Changes to an antibody Fv against mitochondrial protein mmf1

The target is mitochondrial protein mmf1 from leotiomyceta: MSKARTPIRTQKAPLPPPFLSQGMIAGDLVYCSGQVGVDPNTGKMVEGPIQNRAKQVLQNLGAVLEAGGSSLQDVVKVNIFLADMGDFTAVNEVYSSFFADPKPARTCVAVKTLPLGTDVEIECSGLVTRDNRNSRL

The starting Fv, with its heavy chain (HC) and light chain (LC) each numbered sequentially, is: VH: EVQLVQSGAEVKKPGSSVKVSCKASGGNFRNSENSWVRQAPGQGLEWMGGIFLLLDSLNYAQKFQGRVTITADESTSTAYMELSSLRSEDTAVYYCARVDWDGYLATVSWGQGTLVTVSS VL: NFMLTQPHSVSESPGKTVTISCTRSSGEIIMNDSYWYQQRPGSAPTTVIYRDKFRPSGVPDRFSGSIDSSSNSASLTISGLKTEDEADYYCQSDDRSTGISVFGGGTKLTVL

The predicted pose of the binder on its target:
């Protein structure tokens, strides 16, 4: 295994701007950039209640993890950022359906503003569990 | 909406230089990629180079390396392209093009073009 | 550096669908951004597709872009062709590792 950092890029999540990667593989972990509720196929923020955006966020993270040889079931740490802690229960209902036991470690905090003026952003890190044809190539 | 306005047409002699400007109205100049593209009569689009201040990035197509200089003045939101040692085959319309970033979102804009005629 | 290869010309009847290909010679097209531009005679280019598949405001949804990793190509598809779609079309792809960009040779679309 290489000690280098390997960027992740997949069309199944919103394509990254030139100043960040969707995720990075380093050692045994995939480090995902924070995701907001943008649909990777339309490039637009998902409308409706916050649950719709949280679902899209977790799907986007899942796609980045899969491209890095990980999965949502391999996540070890989650950070949730909310525009309003009043949305905690709504986001938690969606969140709970995406993670099996043992649950990842988690932080959830409120922030002043989020990108694109949205109400939820989530980042995570997960274990690499599948061969991704890294430094041997 | 970002609008790009370029300097006017120029007539130049072989061996001289030309400097074309591209002033932006709107957007965040540092957070944008500013590119220069030319089109000779009857020909296709040809990328010359680009500058992206946020990333301290300045790159030129190999064909123009050594003859093209791209600069930017953030205080006036203006990008510049200077092409030296002009030849008759440098007669073309020169366009600026710009990608403005807002997180994952991008907006693409084109200038109106600047005709540069190189003749003896 | 790399090259982008487009067909020189394509033609099709109004109401039909046309697809213009753009094949990248080296480096993975899916790892970089691709763009499509429309240019009518005497006019500046306008963007019809940015970042592989997205339309700028004002571009009709009958314009679509796609990427095919197996052929290392981008495609512009125009459905419901109208006579106003007759133009030159250029693809562009970046190279993130070098910071350069390349245009395809252009495709003249004729609507008969």
């Amino acid at each position: 295994m290489s000690k280098a950092r390997t960027p992740i890029r997949t069309q199944k999540a919103p394509l990254p701007p030139p100043f960040l990667s969707q995720g990075m593989i380093a050692g045994d972990l995939v480090y995902c950039s924070g995701q907001v509720g943008v649909d990777p196929n339309t490039g637009k923020m998902v409308e409706g209640p916050i649950q719709n955006r949280a679902k899209q966020v977790l799907q986007n993270l899942g796609a980045v993890l899969e491209a890095g040889g990980s999965s949502l079931q391999d996540v070890v740490k989650v950070n949730i950022f909310l525009a309003d802690m009043g949305d905690f229960t709504a986001v938690n209902e969606v969140y709970s359906s995406f993670f099996a036991d043992p649950k990842p470690a988690r932080t959830c905090v409120a922030v002043k503003t989020l990108p694109l003026g949205t109400d939820v952003e989530i980042e995570c890190s997960g274990l690499v569990t599948r061969d991704n044809r890294n430094s041997r190539l | 909406e970002v609008q790009l306005v370029q300097s006017g047409a120029e007539v130049k002699k072989p061996g001289s230089s030309v400097k074309v400007s591209c002033k932006a109205s709107g957007g965040n100049f540092r957070n944008s990629e500013n590119s220069w593209v030319r089109q000779a009569p009857g020909q296709g689009l040809e990328w010359m180079g680009g500058i992206f201040l946020l990333l301290d990035s300045l790159n030129y197509a190999q064909k123009f390396q050594g003859r093209v200089t791209i600069t930017a003045d953030e205080s006036t939101s203006t990008a510049y392209m200077e092409l030296s040692s002009l030849r008759s085959e440098d007669t073309a319309v020169y366009y600026c093009a710009r990608v403005d970033w807002d997180g994952y979102l991008a907006t693409v804009s084109w200038g109106q073009g600047t005709l540069v005629t190189v003749s003896s | 550096n790399f090259m982008l290869t487009q067909p020189h010309s394509v033609s099709e009847s109004p109401g039909k669908t046309v697809t213009i290909s753009c094949t990248r010679s080296s480096g993975e097209i899916i790892m970089n951004d691709s763009y499509w531009y429309q240019q009518r005679p005497g006019s500046a280019p306008t963007t019809v597709i940015y970042r592989d598949k997205f339309r700028p405001s004002g571009v009709p949804d009958r314009f679509s872009g796609s990427i095919d990793s197996s052929s290392n190509s981008a495609s512009l598809t125009i459905s419901g062709l109208k006579t106003e779609d007759e133009a030159d079309y250029y693809c562009q792809s970046d190279d993130r590792s070098t910071g350069i960009s390349v245009f395809g040779g252009g495709t003249k679309l004729t609507v008969l």

Every outcome here comes from scoring the interface of a predicted structure, so neither structures nor outcomes are measured.

The first variant combines N to D at HC position 31, Y to K at HC position 104, I to T at LC position 30 and D to I at LC position 33. Beforehand, HC N31 has no consistent partner, HC Y104 lies against target P14, L15, P16, P17 and L20, LC I30 touches target Q11, and LC D33 forms a salt bridge with target R9. Predicted binding is greatly reduced, so the starting design remains the baseline. The Fv can no longer be placed reliably. Losing a ring on the proline-rich loop and losing the salt bridge are both plausible causes, but their effects cannot be separated.

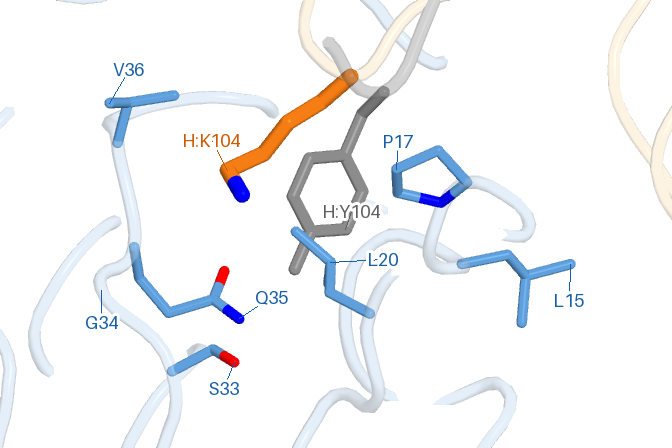
Y to K at HC position 104, with the old side chain gray, the new one orange, and target residues including L15, P17 and L20 blue. Dashes in these pictures mark polar contacts in a single prediction; a bond that most other predictions lack is treated as absent in the text.

Next comes L to D at HC position 55, where the leucine rests on target P18 and F19. The change is computed to be unfavorable and is dropped. No dependable pose emerges, probably because a carboxylate is costly to remove from water and finds no partner on these nonpolar rings.

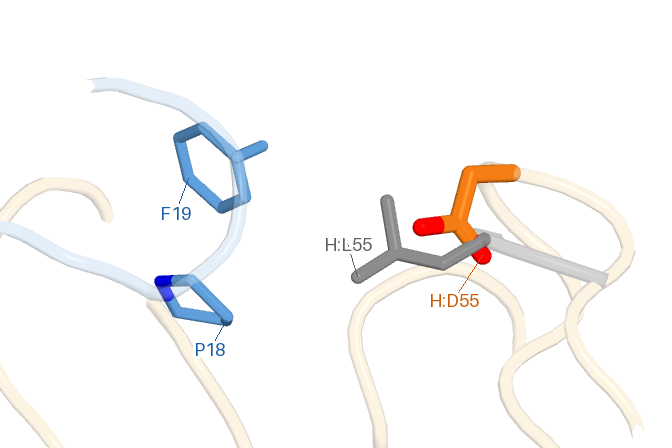
L to D at HC position 55, beside target P18 and F19.

W to K at HC position 101 replaces an indole that covers target P17, P18 and F19. This variant is predicted to bind more weakly, and the baseline stands. Its placement is also uncertain, suggesting that this patch suits a positive charge no better than a negative one.

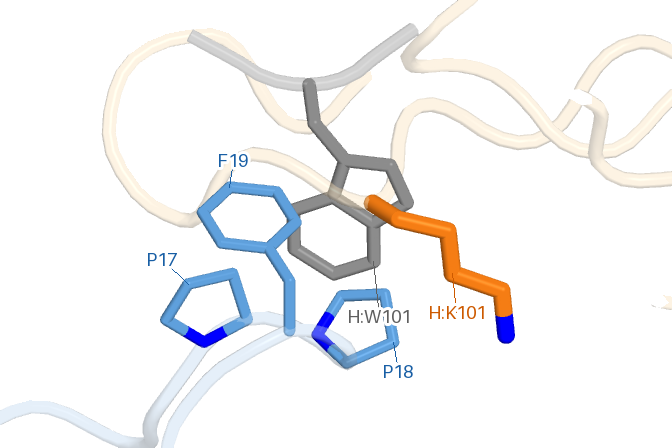
W to K at HC position 101, with the variant laid onto the earlier pose by target P17, P18 and F19.

Another variant pairs N to F at HC position 31 with D to T at LC position 52. The asparagine has no regular contact, while the aspartate hydrogen bonds to target Q11. Predicted binding is essentially unchanged, and neither change is kept. HC F31 reaches target F19, and LC T52 preserves the bond to Q11, but HC L55 and W101 lose touch with F19. The gains and losses may simply cancel.

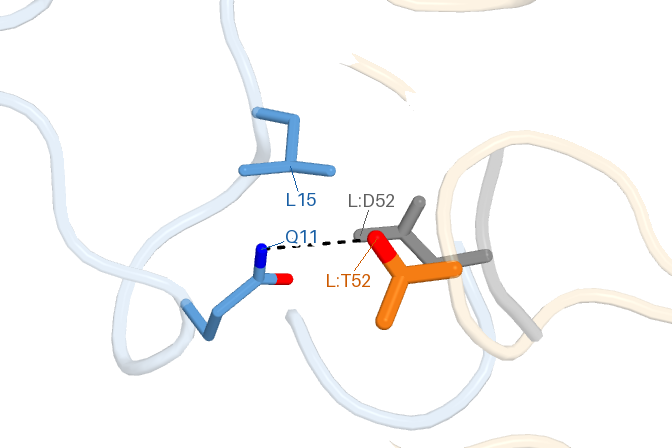
D to T at LC position 52, near target Q11 and L15.

F to Y at LC position 54 adds a hydroxyl to a ring lying against target T42 and G43. The change is predicted to boost binding and enters the baseline. LC Y54 hydrogen bonds to the backbone of target L15 and P40, and its packing extends to L15, P40 and N41. The hydroxyl appears to link two target loops while preserving the ring's fit. Elsewhere, LC K53 gains a hydrogen bond to target Q11, and LC R96 loses one to the backbone of target P17.

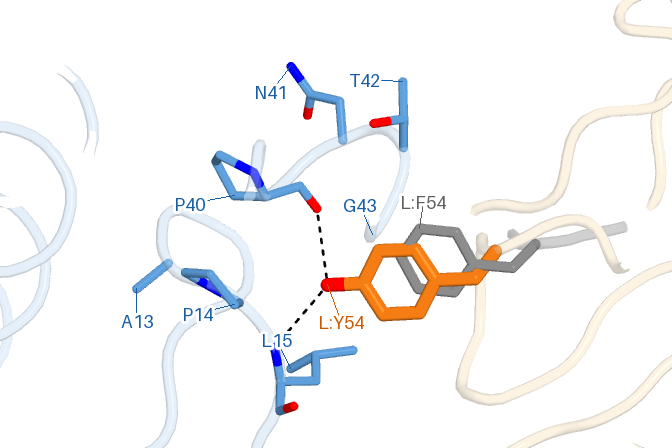
F to Y at LC position 54, among target L15, P40, N41, T42 and G43.

G to Y at HC position 103 comes together with I to E at LC position 30. The glycine only grazes target P17 and F19, while the isoleucine touches target Q11 and L137 and bonds through its backbone to R9. Predicted binding is improved, and both changes are carried forward. HC Y103 hydrogen bonds to the backbone of target G34 and settles against V36, P115 and L116, whereas LC E30 retains only the backbone bond. The tyrosine filling unused space is a likely explanation, though this pair does not isolate it.

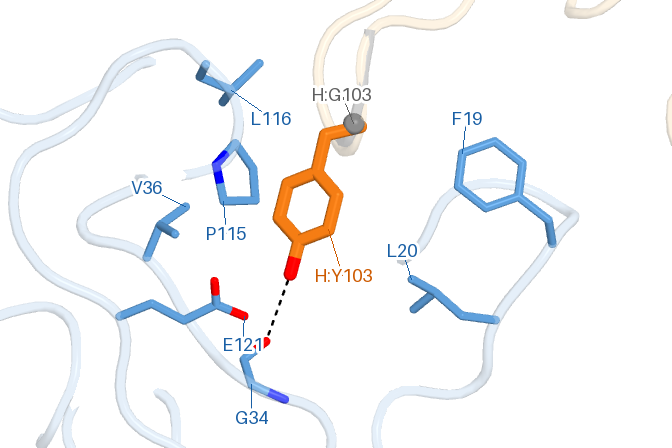
G to Y at HC position 103, with target G34, V36, P115 and L116.

D to I at HC position 102 alters a residue in contact with target L116. The variant is inferior by the score, so the aspartate stays. Isoleucine hardly reaches L116, despite being nonpolar. Its branched side chain may suit the shape of this binder loop less well.

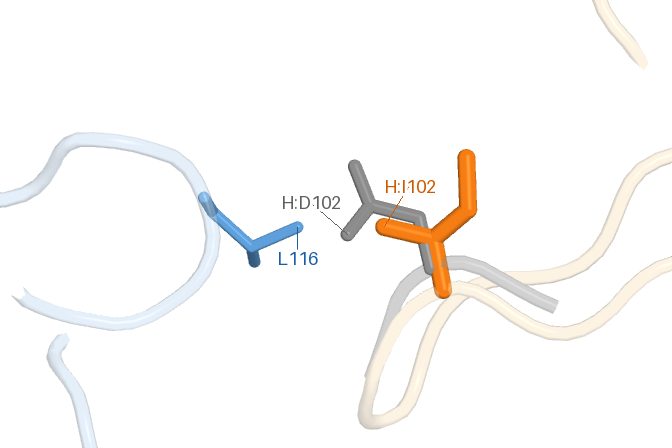
D to I at HC position 102, next to target L116.

The following variant makes S to A at HC position 32, Y to G at HC position 103, L to I at HC position 105 and E to I at LC position 30. In the baseline, HC S32 has no stable contact, HC Y103 engages target G34, V36, P115 and L116, HC L105 touches L116, and the LC E30 backbone bonds to target R9. Together the changes are predicted to diminish binding, and all are discarded. HC A32 remains unengaged and HC I105 still meets L116, but HC G103 and LC I30 make only glancing contacts. This is consistent with a useful role for the tyrosine, without proving it.

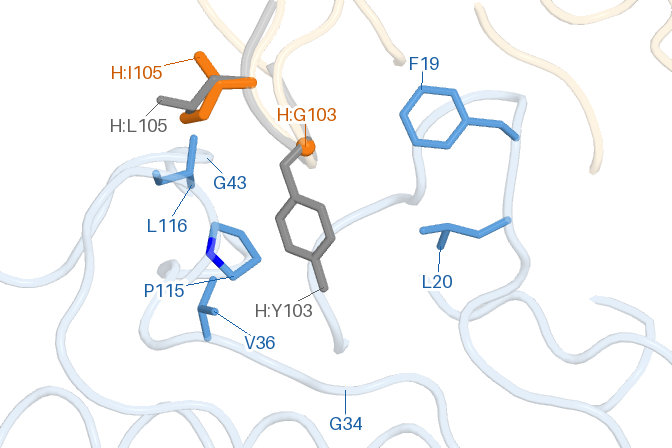
Y to G at HC position 103 and L to I at HC position 105, with target G34, V36, P115 and L116.

E to L at LC position 28 removes a charge that has no lasting contact with the target. The change is computed to be neutral and is not adopted. Leucine finds no partner either, which probably explains the lack of effect.

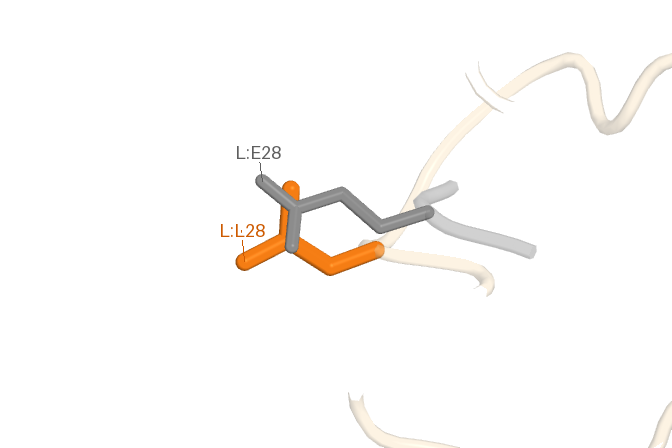
E to L at LC position 28, with no target residue close enough to draw.

Y to T at LC position 54 shortens a side chain that bonds to the backbone of target L15 and P40 and lies against L15, T42 and G43. Predicted binding is reduced, and the tyrosine is retained. LC T54 merely brushes target G43, and neighboring LC K53 loses hydrogen bonds to target Q11 and P40. Threonine has a hydroxyl too, but apparently cannot hold it far enough out or replace the ring's surface.

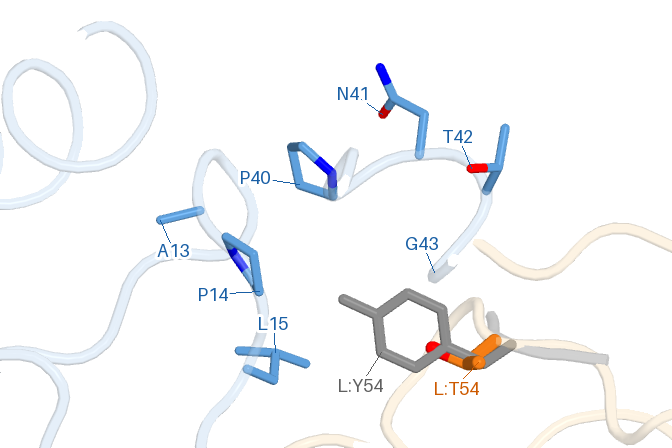
Y to T at LC position 54, facing target L15, P40, T42 and G43.

W to F at HC position 101 is tried alongside K to M at LC position 53. The tryptophan spans target P17, P18 and F19, while the lysine hydrogen bonds to target Q11 and P40 and touches L15. The pair is computed to be unfavorable and is set aside. HC F101 no longer reaches F19, and LC M53 touches Q11 and L15 without hydrogen bonding. Either loss could matter, and new bonds from HC Y103 to target E121 and HC Y104 to target Q35 seem not to compensate.

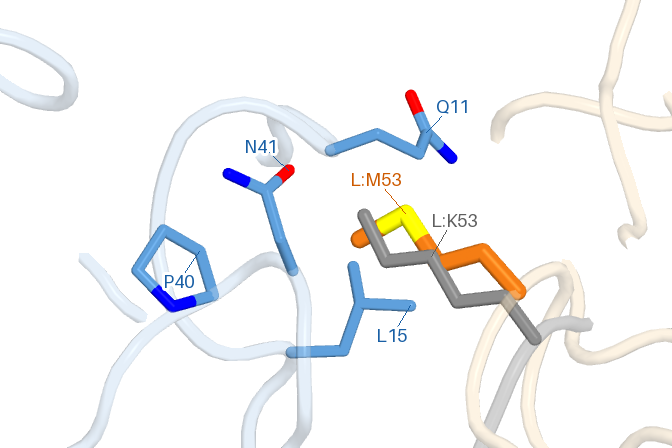
K to M at LC position 53, near target Q11, L15, P40 and N41.

Y to W at HC position 103 enlarges the residue that bonds to target G34 and contacts V36, P115 and L116. The variant is about level by the score, so the baseline keeps tyrosine. Tryptophan gives up G34 and V36, holds P115 and L116, and picks up target L20. A large aromatic surface may therefore matter more here than that particular hydrogen bond.

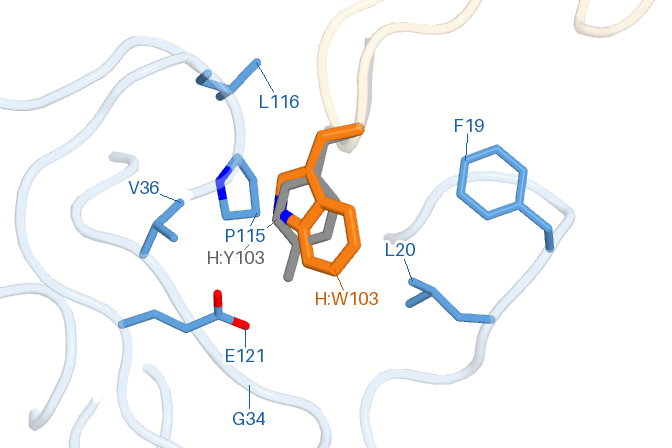
Y to W at HC position 103, among target L20, G34, V36, P115 and L116.

L to N at HC position 105 is combined with Y to F at LC position 54. The leucine touches target L116, and the tyrosine bridges the backbone of target L15 and P40 while resting on L15, T42 and G43. This variant is predicted to bind more weakly and is not kept. HC N105 still contacts L116, but LC F54 holds only T42 and G43. The missing hydroxyl is the likely cause, since adding it alone was predicted to help.

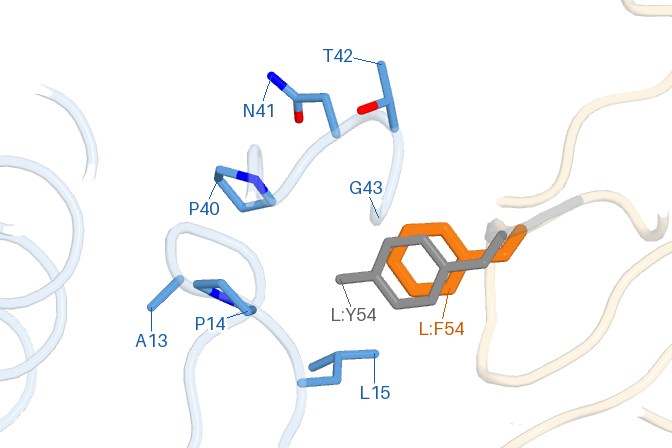
Y to F at LC position 54, with target L15, P40, T42 and G43.

The next variant brings together L to S at HC position 54, L to N at HC position 105, E to L at LC position 28 and N to H at LC position 32. Of the old residues, HC L54 skims target F19, HC L105 contacts target L116, LC E28 is unengaged, and LC N32 just reaches target R9. The combination is superior by the score and becomes the baseline. LC L28 now meets target R136 and L137, and the LC H32 backbone bonds to R9. HC N105 keeps L116, HC S54 has no regular partner, and HC Y103 loses target V36. The added LC contacts may explain the gain, but no single change can be credited, and LC L28 made no clear difference on its own.

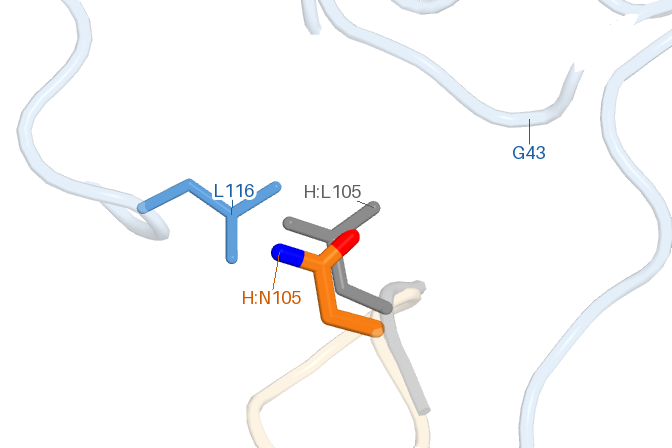
L to N at HC position 105, beside target G43 and L116.

W to L at HC position 101 accompanies L to M at LC position 28. The tryptophan covers target P17, P18 and F19, and the LC leucine touches target R136 and L137. Predicted binding is about the same, leaving the baseline in place. HC L101 holds only P18 and LC M28 only R136, but HC Y103 gains target F19 and L20, and HC Y104 trades target L20 for V36. The neighboring rings may make up for a smaller nonpolar residue at HC position 101.

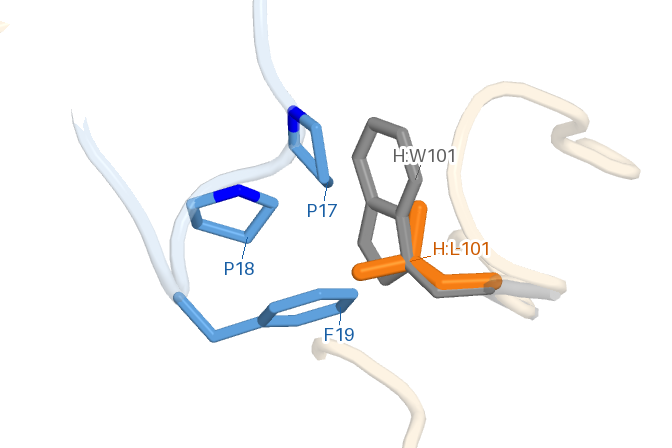
W to L at HC position 101, against target P17, P18 and F19.

Another set of changes is F to I at HC position 52, Y to R at HC position 103, Y to F at HC position 104 and K to V at LC position 53. Beforehand, HC F52 touches target P18, HC Y103 engages target G34, P115 and L116, HC Y104 lines target P14 through P17 and L20, and LC K53 bonds to target Q11 and P40. The set is computed to be strongly unfavorable and is rejected. HC I52 and R103 have no consistent contacts, LC V53 scarcely meets P40, and HC F104 sits instead on target V38, G43, K44 and L116. Disturbing several anchors at once seems to shift the pose, so the blame cannot be assigned to one.

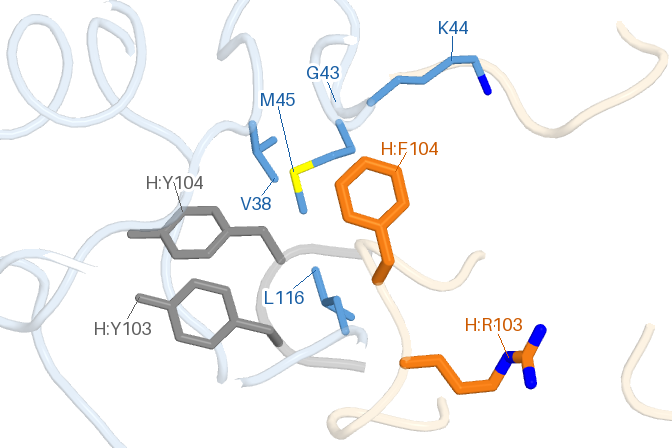
Y to F at HC position 104 and Y to R at HC position 103, with the old binder laid onto the new pose near target V38, G43, K44 and L116.

D to E at LC position 94 lengthens an acidic side chain that has no persistent target contact. The variant is predicted to bind more tightly and is adopted. LC E94 is also unengaged, although nearby LC R96 gains a hydrogen bond to the backbone of target P16. An indirect adjustment of the binder loop is possible, but the changed residue's own contacts do not explain the result.

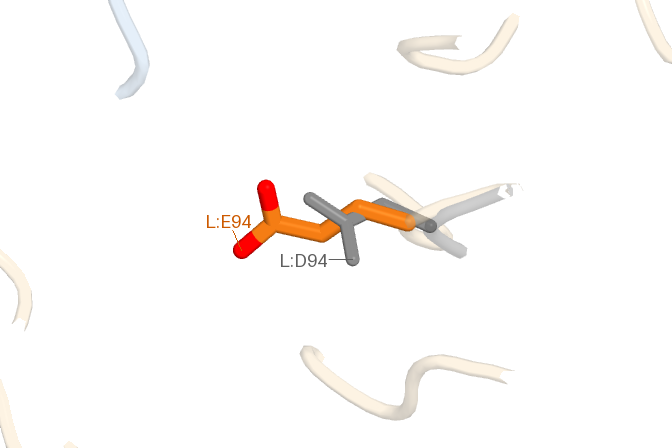
D to E at LC position 94, with no target residue within drawing range.

This variant is the best overall, with a confidently modelled interface and predicted binding far better than at the start: VH: EVQLVQSGAEVKKPGSSVKVSCKASGGNFRNSENSWVRQAPGQGLEWMGGIFLSLDSLNYAQKFQGRVTITADESTSTAYMELSSLRSEDTAVYYCARVDWDYYNATVSWGQGTLVTVSS VL: NFMLTQPHSVSESPGKTVTISCTRSSGLIEMHDSYWYQQRPGSAPTTVIYRDKYRPSGVPDRFSGSIDSSSNSASLTISGLKTEDEADYYCQSEDRSTGISVFGGGTKLTVL

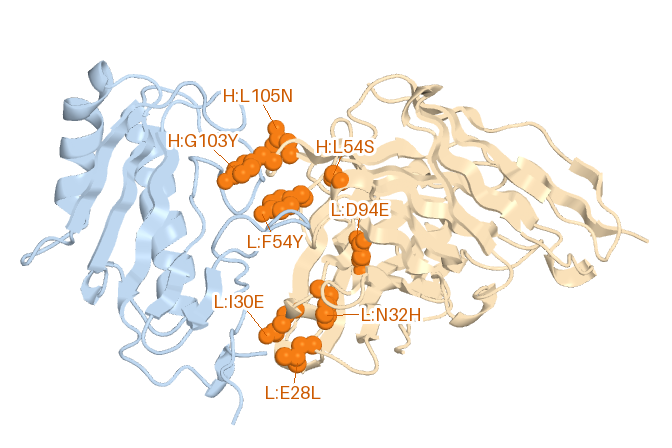
The final complex, with the target pale blue, the binder pale orange, and side chains that differ from the start as orange spheres.

The predictions favor a binder that covers the target's proline-rich loop, P14 through L20, with aromatic or nonpolar side chains, here HC F52, L55, W101 and Y104. Leucine appears tolerable at HC position 101, but aspartate at HC position 55 and lysine at HC position 101 are best avoided. At HC position 103, they favor a large ring, tyrosine or tryptophan, that reaches target P115 and L116. Nonpolar is not always preferred near L116, since HC D102 outperforms isoleucine and HC N105 is accommodated.

On the LC side, the predictions favor well-placed polar groups. The clearest case is LC Y54, whose hydroxyl reaches the backbone of target L15 and P40, and for which neither phenylalanine nor threonine substitutes. The best model also has acidic LC D33 and D52 paired with target R9, and LC K53 bonded to target Q11 and P40, though these positions were only changed in combination. Glutamate is favored over aspartate at LC position 94, probably indirectly. Above all, the predictions argue against stripping the HC rings and these LC polar anchors together.